# Designing an antibody against a bacterial stress responsive A/B barrel domain

The starting design is an antibody Fv that sits on a mostly helical surface of its target, a bacterial stress responsive A/B barrel domain.

Target: MIRHMLLVRWKPEFPEAQRQDWLDKVRALPEKIETIRSLSVGADVLDGQRSWDHGLVADFDSLDDVRAYAVHPDHLPLIAISGPNTEAMASVDFTI

Starting design: VH: QVQLVQSGAEVKKPGSSVKVSCKASGGSFRNSNIHWVRQAPGQGLEWMGIIFISTDFTYYNQRFKGRVTITADESTSTAYMELSSLRSEDTAVYYCARGGESISLKLSLDVWGQGTLVTVSS VL: DIVMTQTPLSLSVTPGQPASISCRSSQSLVDNFGFKLLHWYLQKPGQSPQLLIYEVSNRASGVPDRFSGSGSGTDFTLKISRVEAEDVGVYYCMQTLQVPYTFGQGTKLEIK

Computed backbone of the complex, before any changes:
């Protein structure tokens, strides 16, 4: 089992409405991508010194399933949106 | 076998629009992403934009300043690229292309159409 | 935008000799999932581009093993171990890490 974790910091000029739309579409991915065992995504609520804007946690059976998720037709548009509009991203994928 | 067949050559006047079609056969049209790439005479390849068919999501290269529109019709397995406000420098061969079926090939341009020459002249 | 720079822009090779083409990107082409999003295309005279190498080093179907790709990070190389007459054309590198996707300028290979 692989746990995929992602932190997102958006560029300031990326509008809040579009951030929310992206979040909603990410939250809907388990309905479209059967290899996602679980997925949680949300906005930061702590607003601390080390806080990022959004966090995502998703679980998969294998690294092959993570790679299939990466190129899935419902996922690729979300990458096309986030790529040019993020100031920073951080991720880790680990065995559980 | 996946194939992409494009519409025929066109001659256009400055200020008009052109719409090039790209008909796909084989594979899953709905699960594909179709790219458009152009090549001016004697020059290199220039990426214009992409459509993700299943979501109808599009992304356009900003150097075209909103002149490009990419659409798809699932009932005919056909993608379209429309370029408006044509200028003489838009004279080029326009290609459609798609990613391959395997995970490793989806992020490349595995299959290409034959190209469509668009000539813009007064 | 990610800038892709190819060298040389033109290459003239005696048949049977090796050839090498370099491609440099303005930033790393490794994505968040470990894909290395650098590809090579060949456009033979009068033809559409065709995929030659994907993800740095994987040959596309039907591509002879005299073609090989290598590289990491921002520096990539396409090698032809023994150039043949059918290898004539323009070679392009392309990144698909971040939209807008971008090509190198192209390298024209000719037989002398």
């Amino acid at each position: 089992m692989i746990r995929h974790m992602l932190l997102v910091r958006w560029k300031p000029e990326f509008p809040e409405a579009q951030r929310q739309d992206w979040l909603d579409k990410v939250r809907a991915l388990p309905e479209k991508i059967e290899t996602i065992r679980s997925l949680s995504v949300g906005a930061d609520v702590l607003d601390g010194q080390r806080s990022w804007d959004h966090g995502l946690v998703a679980d998969f059976d294998s690294l092959d399933d993570v790679r299939a998720y990466a190129v899935h037709p419902d996922h690729l548009p979300l990458i096309a949106i986030s790529g040019p509009n993020t100031e920073a991203m951080a991720s880790v994928d680990f065995t559980i | 076998q996946v194939q992409l067949v494009q519409s025929g050559a066109e001659v256009k006047k400055p200020g008009s629009s052109v719409k090039v079609s790209c008909k796909a056969s084989g594979g899953s049209f709905r699960n594909s992403n179709i790219h458009w790439v152009r090549q001016a005479p004697g020059q290199g390849l220039e990426w214009m934009g992409i459509i993700f068919i299943s979501t109808d999501f599009t992304y356009y290269n900003q150097r075209f300043k909103g002149r490009v529109t990419i659409t798809a019709d699932e009932s005919t397995s056909t993608a379209y690229m429309e370029l408006s406000s044509l200028r003489s420098e838009d004279t080029a061969v326009y290609y459609c292309a798609r990613g391959g079926e395997s995970i490793s090939l989806k992020l490349s341009l595995d299959v290409w159409g034959q190209g469509t020459l668009v000539t813009v002249s007064s | 935008d990610i800038v892709m720079t190819q060298t040389p822009l033109s290459l003239s090779v005696t048949p049977g000799q090796p050839a090498s083409i370099s491609c440099r990107s303005s930033q790393s082409l490794v994505d968040n999932f470990g894909f290395k999003l650098l590809h090579w295309y060949l456009q033979k005279p009068g033809q559409s581009p065709q995929l030659l190498i994907y993800e740095v080093s994987n040959r596309a179907s039907g591509v002879p093993d005299r073609f090989s790709g290598s590289g990491s990070g921002t520096d990539f190389t396409l090698k032809i171990s023994r150039v043949e007459a059918e290898d004539v054309g323009v070679y392009y590198c392309m990144q698909t890490l971040q939209v807008p996707y971008t090509f190198g300028q192209g390298t024209k290979l000719e037989i002398k």

Numbering is sequential along each chain. Heavy-chain Ile103, Lys106 and Leu107 gather around target Val71, while heavy-chain Phe52 and Phe57 cover target Pro77. Light-chain Phe33 nestles among target His4, Val66, Tyr69, Ala70 and His75, and CDR-L3 reaches target Ala80, Gly83 and Pro84.

All structures and binding outcomes here are predictions, untested by experiment. Each design edits the baseline, the best design so far.

## 1. Heavy-chain Phe57Glu / light-chain Phe33Leu

What happens when two aromatic rings give way to an acid and a leucine?

Predicted affinity decreases sharply, and the baseline stays. Heavy-chain Phe57 normally covers target Pro77 and Ile81, a nonpolar patch unlikely to welcome a charge, and leucine lacks the broad face of light-chain Phe33. The edited antibody cannot be placed reliably, so these explanations remain inferences.

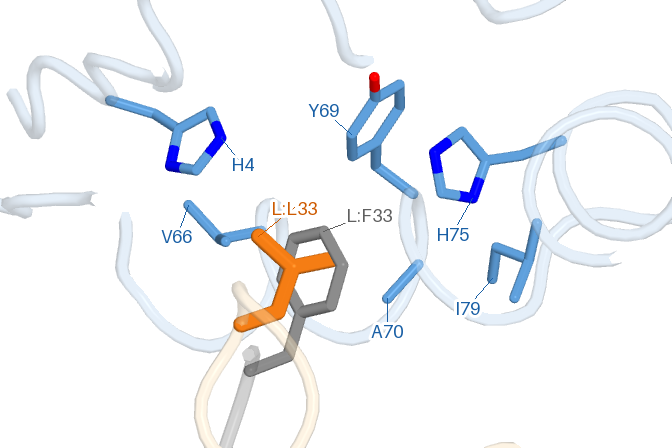
Light-chain Phe33Leu, with the old side chain in gray, the new one in orange, and target residues including His4, Tyr69 and His75 in blue. Here and below, any dashes link polar atoms that lie close in one sampled model; the discussion ignores those that don't recur across predictions.

## 2. Heavy-chain Asn31Asp / light-chain Gln98Leu

How does the design fare when one amide becomes acidic and another hydrophobic?

It is predicted to bind better and becomes the baseline. Heavy-chain Asp31 rests on target Pro73, as asparagine does. Light-chain Leu98 keeps the contact with target Gly83 and adds Pro84. Leucine plausibly suits that nonpolar ring, though neither edit is tested alone.

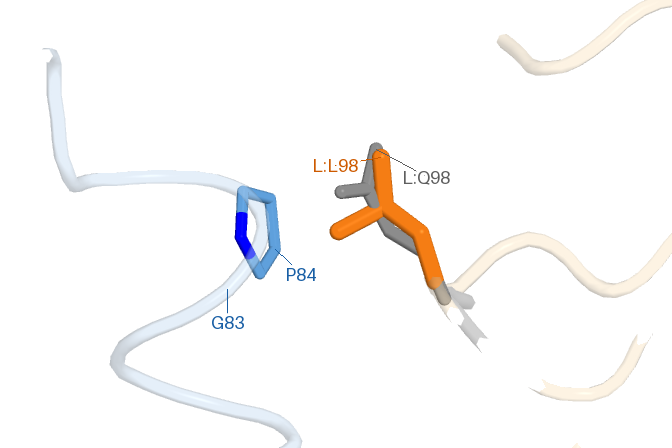
Light-chain Gln98Leu beside target Gly83 and Pro84.

## 3. Heavy-chain Ile103Val / light-chain Phe35Asp

What follows from trimming a CDR-H3 side chain and adding an acid to CDR-L1?

The pair is expected to reduce affinity greatly and is dropped. In the baseline, both residues lie against target Arg67 and Val71. Aspartate might seem a partner for arginine, but it removes a ring that also covers target Ala70. No dependable structure emerges to show which edit matters.

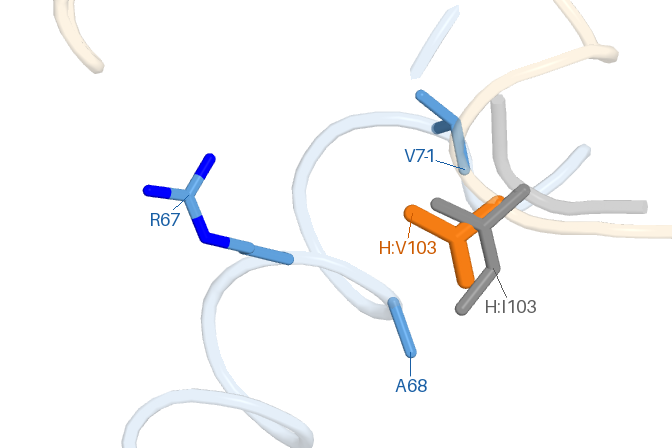
Heavy-chain Ile103Val with target Arg67, Ala68 and Val71.

## 4. Heavy-chain Tyr59Asn / Ile103Val

What if the same valine accompanies a smaller residue in CDR-H2?

This design comes out far behind in the prediction. Heavy-chain Val103 retains isoleucine's contacts with target Arg67, Ala68 and Val71. Heavy-chain Asn59, however, gives up tyrosine's contact with target Pro84 and only grazes Ala80. Light-chain Val99 also loses target Pro84, and heavy-chain Thr55 loses target Pro77, suggesting that the tyrosine supports nearby packing.

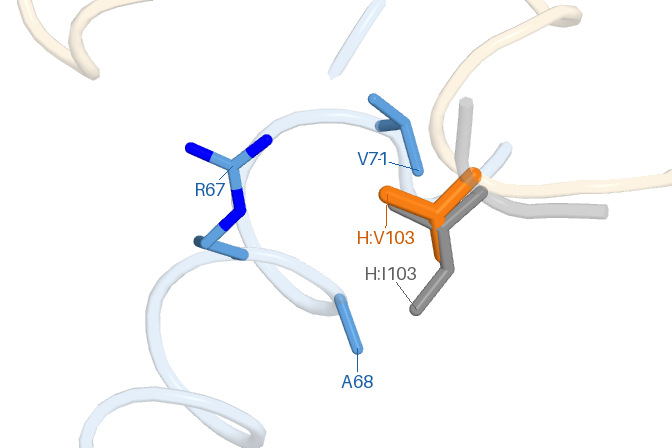
Heavy-chain Ile103Val beside target Arg67, Ala68 and Val71.

## 5. Heavy-chain Tyr59Met / light-chain Phe33Tyr

How do a flexible methionine and an added hydroxyl affect binding?

Predicted affinity decreases steeply. Light-chain Tyr33 gains a hydrogen bond to target His75 but loses Val66. Heavy-chain residue 59 shifts from target Pro84 to Ala80, and light-chain Val99 again parts from that proline. The new hydrogen bond apparently cannot repay the lost packing.

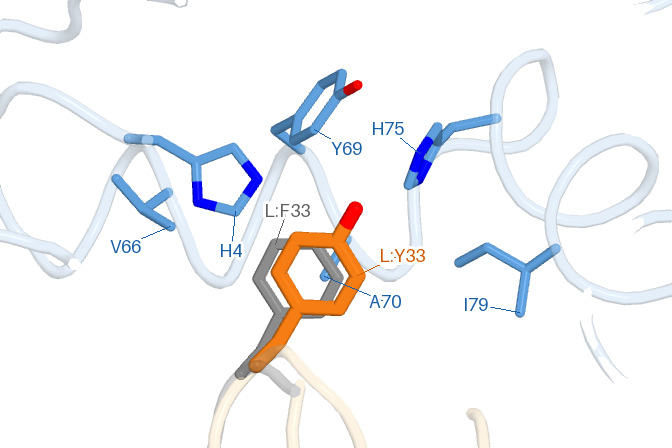
Light-chain Phe33Tyr among target His4, Val66, Tyr69 and His75.

## 6. Heavy-chain Thr55Ser / light-chain Asn32Ile

What comes of removing a methyl group in CDR-H2 and making CDR-L1 more hydrophobic?

The edits are expected to enhance affinity, and both enter the baseline. Light-chain Asn32 only brushes target Leu6, Met89, Ser91 and Asp93, whereas isoleucine settles against Leu6 on a target strand. Heavy-chain Ser55 loosens the contact with target Pro77. The new hydrophobic pairing may outweigh that loss.

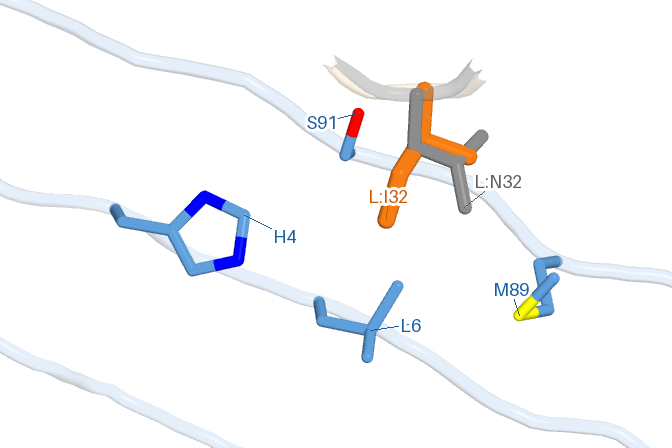
Light-chain Asn32Ile with target His4, Leu6, Met89 and Ser91.

## 7. Light-chain Leu98Ile / Val99Phe

What does reshaping two hydrophobic neighbors in CDR-L3 do?

The design is predicted to bind much worse. Light-chain Ile98 loses target Gly83 and merely skims Pro84, while light-chain Phe99 keeps target Ala80 but loses Pro84. Elsewhere, light-chain Ile32 gains a backbone hydrogen bond to target Ser91, and heavy-chain Asp31 leaves target Pro73. Shape seems to matter here beyond hydrophobicity alone.

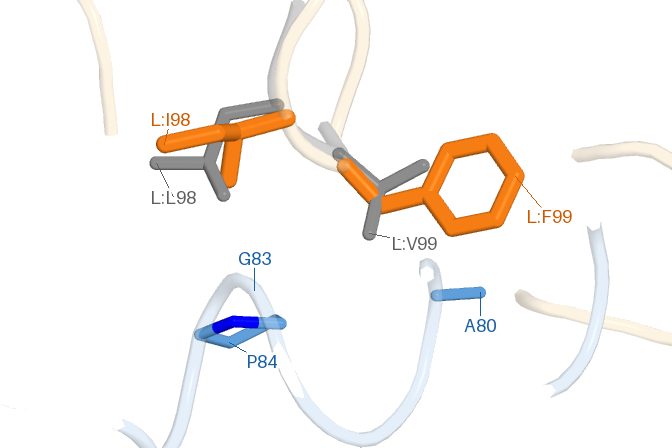
Light-chain Leu98Ile / Val99Phe near target Ala80, Gly83 and Pro84.

## 8. Heavy-chain Leu107Tyr / light-chain Phe35Trp

Do larger aromatic side chains in CDR-H3 and CDR-L1 help or hurt?

They are expected to reduce affinity substantially. Heavy-chain Leu107 bridges target Val71 and Leu76, but tyrosine holds only Leu76. Light-chain Trp35 meets target Arg67 and Val71, as phenylalanine does. The extra bulk finds no new partners and may fit the helical surface poorly.

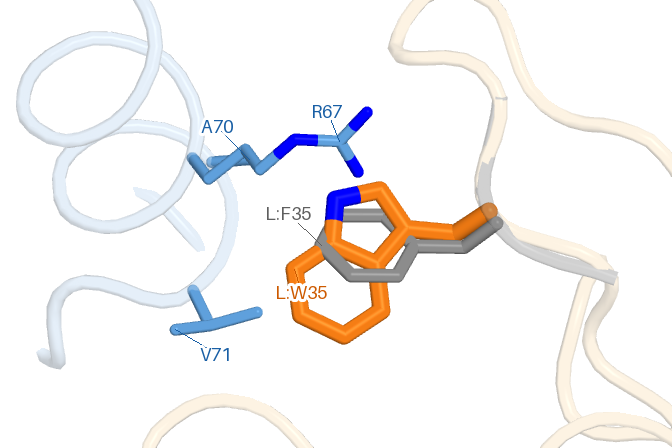
Light-chain Phe35Trp with target Arg67, Ala70 and Val71.

## 9. Heavy-chain Lys106Val / light-chain Leu98Pro

How does the design respond to valine in CDR-H3 and proline in CDR-L3?

It falls far behind in the prediction. Heavy-chain Val106 preserves lysine's contact with target Val71, and heavy-chain Phe57 gains target Ala80. Light-chain Pro98, though, has no lasting hold on target Gly83 or Pro84. Proline's short reach and constrained backbone probably suit this position poorly.

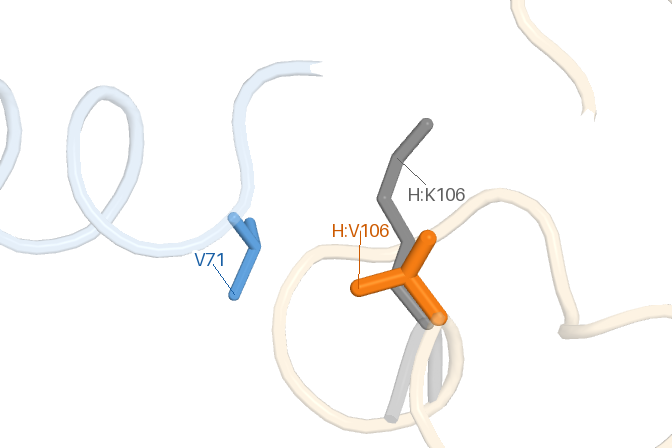
Heavy-chain Lys106Val beside target Val71.

## 10. Light-chain Ile32Phe / Leu98Tyr

What if both of these aliphatic residues become aromatic?

Predicted affinity decreases by a wide margin. Light-chain Phe32 lies against target Met89 instead of Leu6, while light-chain Tyr98 retains target Gly83 and Pro84. Losing target Leu6 is a plausible cause, although a cost from the tyrosine cannot be excluded.

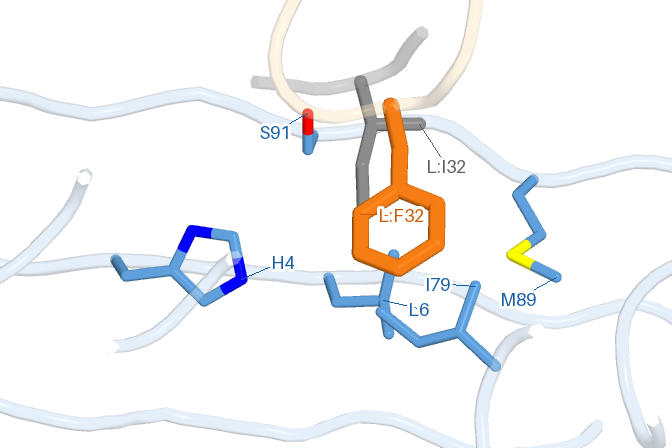
Light-chain Ile32Phe among target His4, Leu6, Ile79, Met89 and Ser91.

## 11. Heavy-chain Ile103Leu / light-chain Phe33Leu

How does leucine perform at these two hydrophobic positions?

The design is predicted to bind far worse, and its placement on the target is uncertain. Altered branching may disturb the fit of heavy-chain residue 103 against target Arg67, Ala68 and Val71. Light-chain Phe33Leu also accompanies an uncertain placement in design 1, which casts suspicion on losing the ring without isolating it.

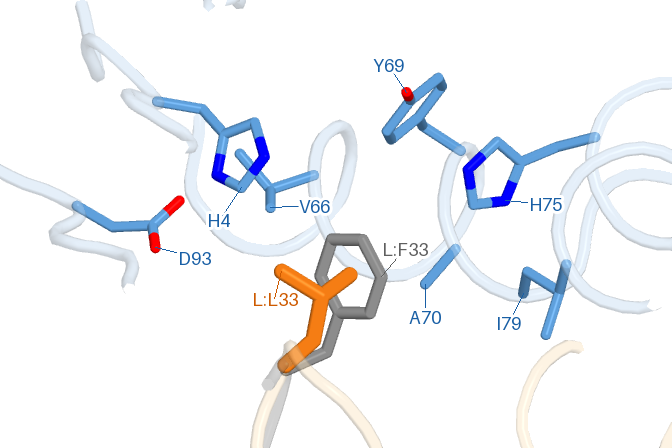
Light-chain Phe33Leu among target His4, Val66, Tyr69, Ala70 and His75.

## 12. Heavy-chain Ser55Thr / light-chain Ile32Thr

What results from restoring one threonine and introducing another?

The design comes out behind in the prediction. Heavy-chain Thr55 regains firm contact with target Pro77, but light-chain Thr32 trades target Leu6 for Met89. Together with designs 6 and 10, this suggests that target Leu6 is the more valuable partner.

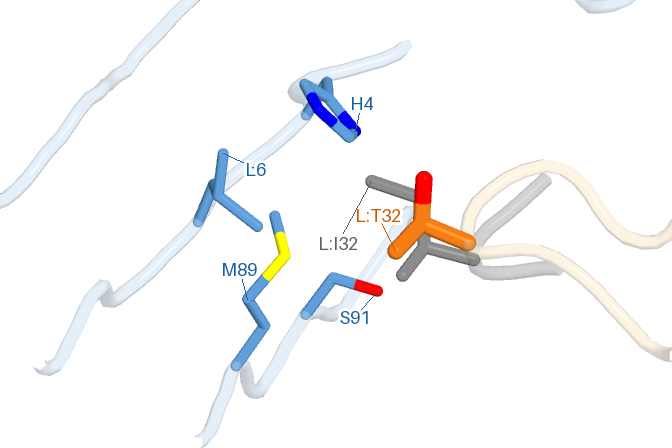
Light-chain Ile32Thr near target His4, Leu6, Met89 and Ser91.

## 13. Heavy-chain Asp110Ala / light-chain Asp31Asn

What is the effect of removing negative charges from CDR-H3 and CDR-L1?

Predicted affinity increases, and this design becomes the baseline. Neither position touches the target consistently, before or after, so contacts do not explain the gain. Altered loop conformation or overall charge is possible but unproven.

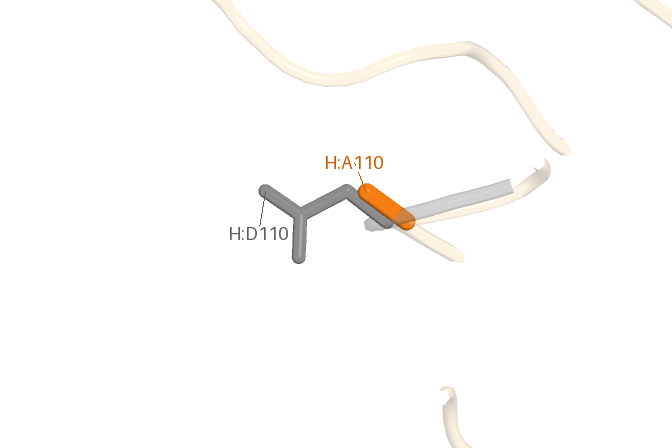
Heavy-chain Asp110Ala, with no target residue near enough to draw.

## 14. Heavy-chain Asn33Leu / light-chain Phe33Trp

How do a leucine in CDR-H1 and a larger ring in CDR-L1 fare?

The pair is expected to reduce affinity and is not kept. Heavy-chain Leu33 turns a glancing contact with target Leu76 into close packing. Light-chain Trp33 reaches target Ile79 but, like tyrosine, loses Val66. The larger ring may sit differently, at a cost the added contacts do not cover.

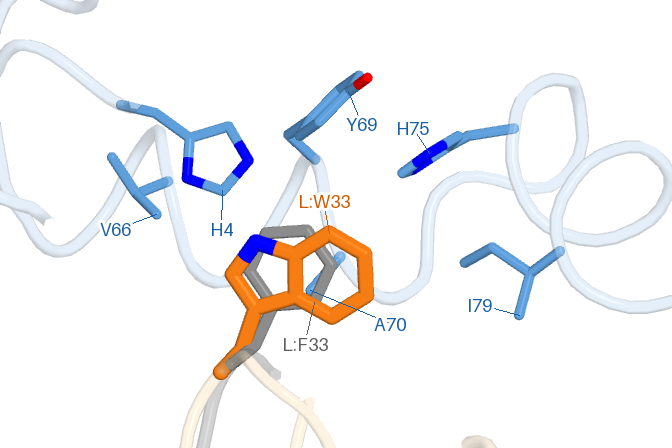
Light-chain Phe33Trp with target Val66, Tyr69, His75 and Ile79.

## 15. Heavy-chain Asp31Tyr / light-chain Phe33Ile

What happens when CDR-H1 gains a ring and CDR-L1 gives one up?

Predicted affinity decreases greatly. Heavy-chain Tyr31 stays on target Pro73. Light-chain Ile33 keeps target Val66 and Ala70 but loses His4, Tyr69 and His75, and light-chain Phe35 slips off target Ala70. Isoleucine appears unable to span the site as phenylalanine does.

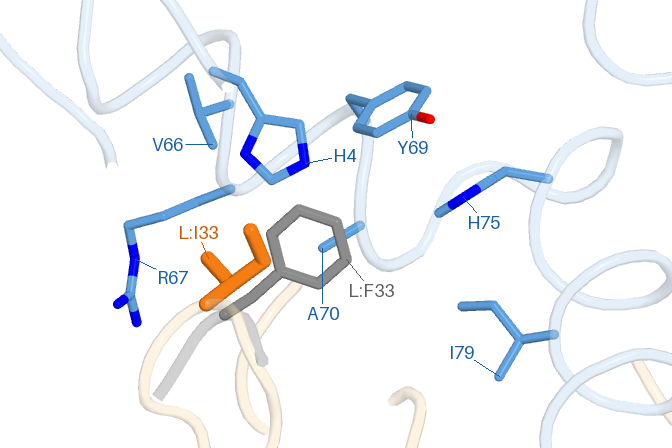
Light-chain Phe33Ile among target His4, Val66, Tyr69, Ala70 and His75.

## What this target wants

Design 13 is the best overall, with a confidently modelled interface, and is predicted to bind far better than the start. It carries heavy-chain Asn31Asp / Thr55Ser / Asp110Ala and light-chain Asp31Asn / Asn32Ile / Gln98Leu.

Final design: VH: QVQLVQSGAEVKKPGSSVKVSCKASGGSFRDSNIHWVRQAPGQGLEWMGIIFISSDFTYYNQRFKGRVTITADESTSTAYMELSSLRSEDTAVYYCARGGESISLKLSLAVWGQGTLVTVSS VL: DIVMTQTPLSLSVTPGQPASISCRSSQSLVNIFGFKLLHWYLQKPGQSPQLLIYEVSNRASGVPDRFSGSGSGTDFTLKISRVEAEDVGVYYCMQTLLVPYTFGQGTKLEIK

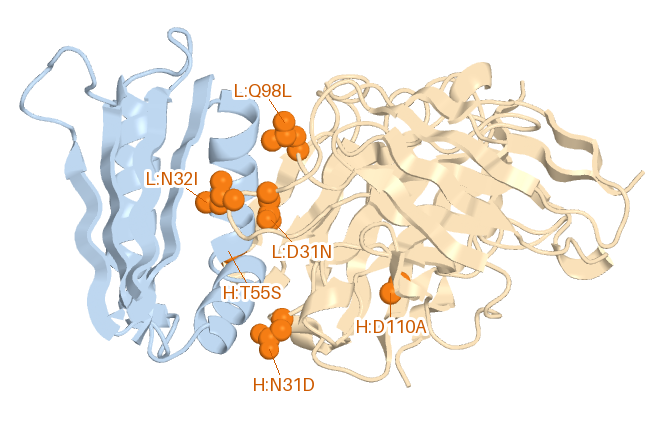
The final complex, with the target in pale blue, the binder in pale orange, and side chains that differ from the start as orange spheres.

The predictions favor closely fitted, largely nonpolar packing, although paired edits leave each residue's share uncertain. On the light chain, they favor phenylalanine at 33 to span target Val66 and the nearby aromatic rings, isoleucine at 32 against target Leu6, and leucine at 98 with valine at 99 around target Pro84.

They also favor keeping heavy-chain Ile103, Lys106 and Leu107 and light-chain Phe35 around target Val71, the rings of heavy-chain Phe52 and Phe57 over target Pro77, and heavy-chain Tyr59 nearby. Outside the contacts, neutral residues at heavy-chain 110 and light-chain 31 are favored as a pair.

The predictions argue against replacing interface rings with acids, resizing light-chain Phe33, or surrendering contact with target Leu6 or Pro84, even in exchange for a hydrogen bond or extra packing elsewhere.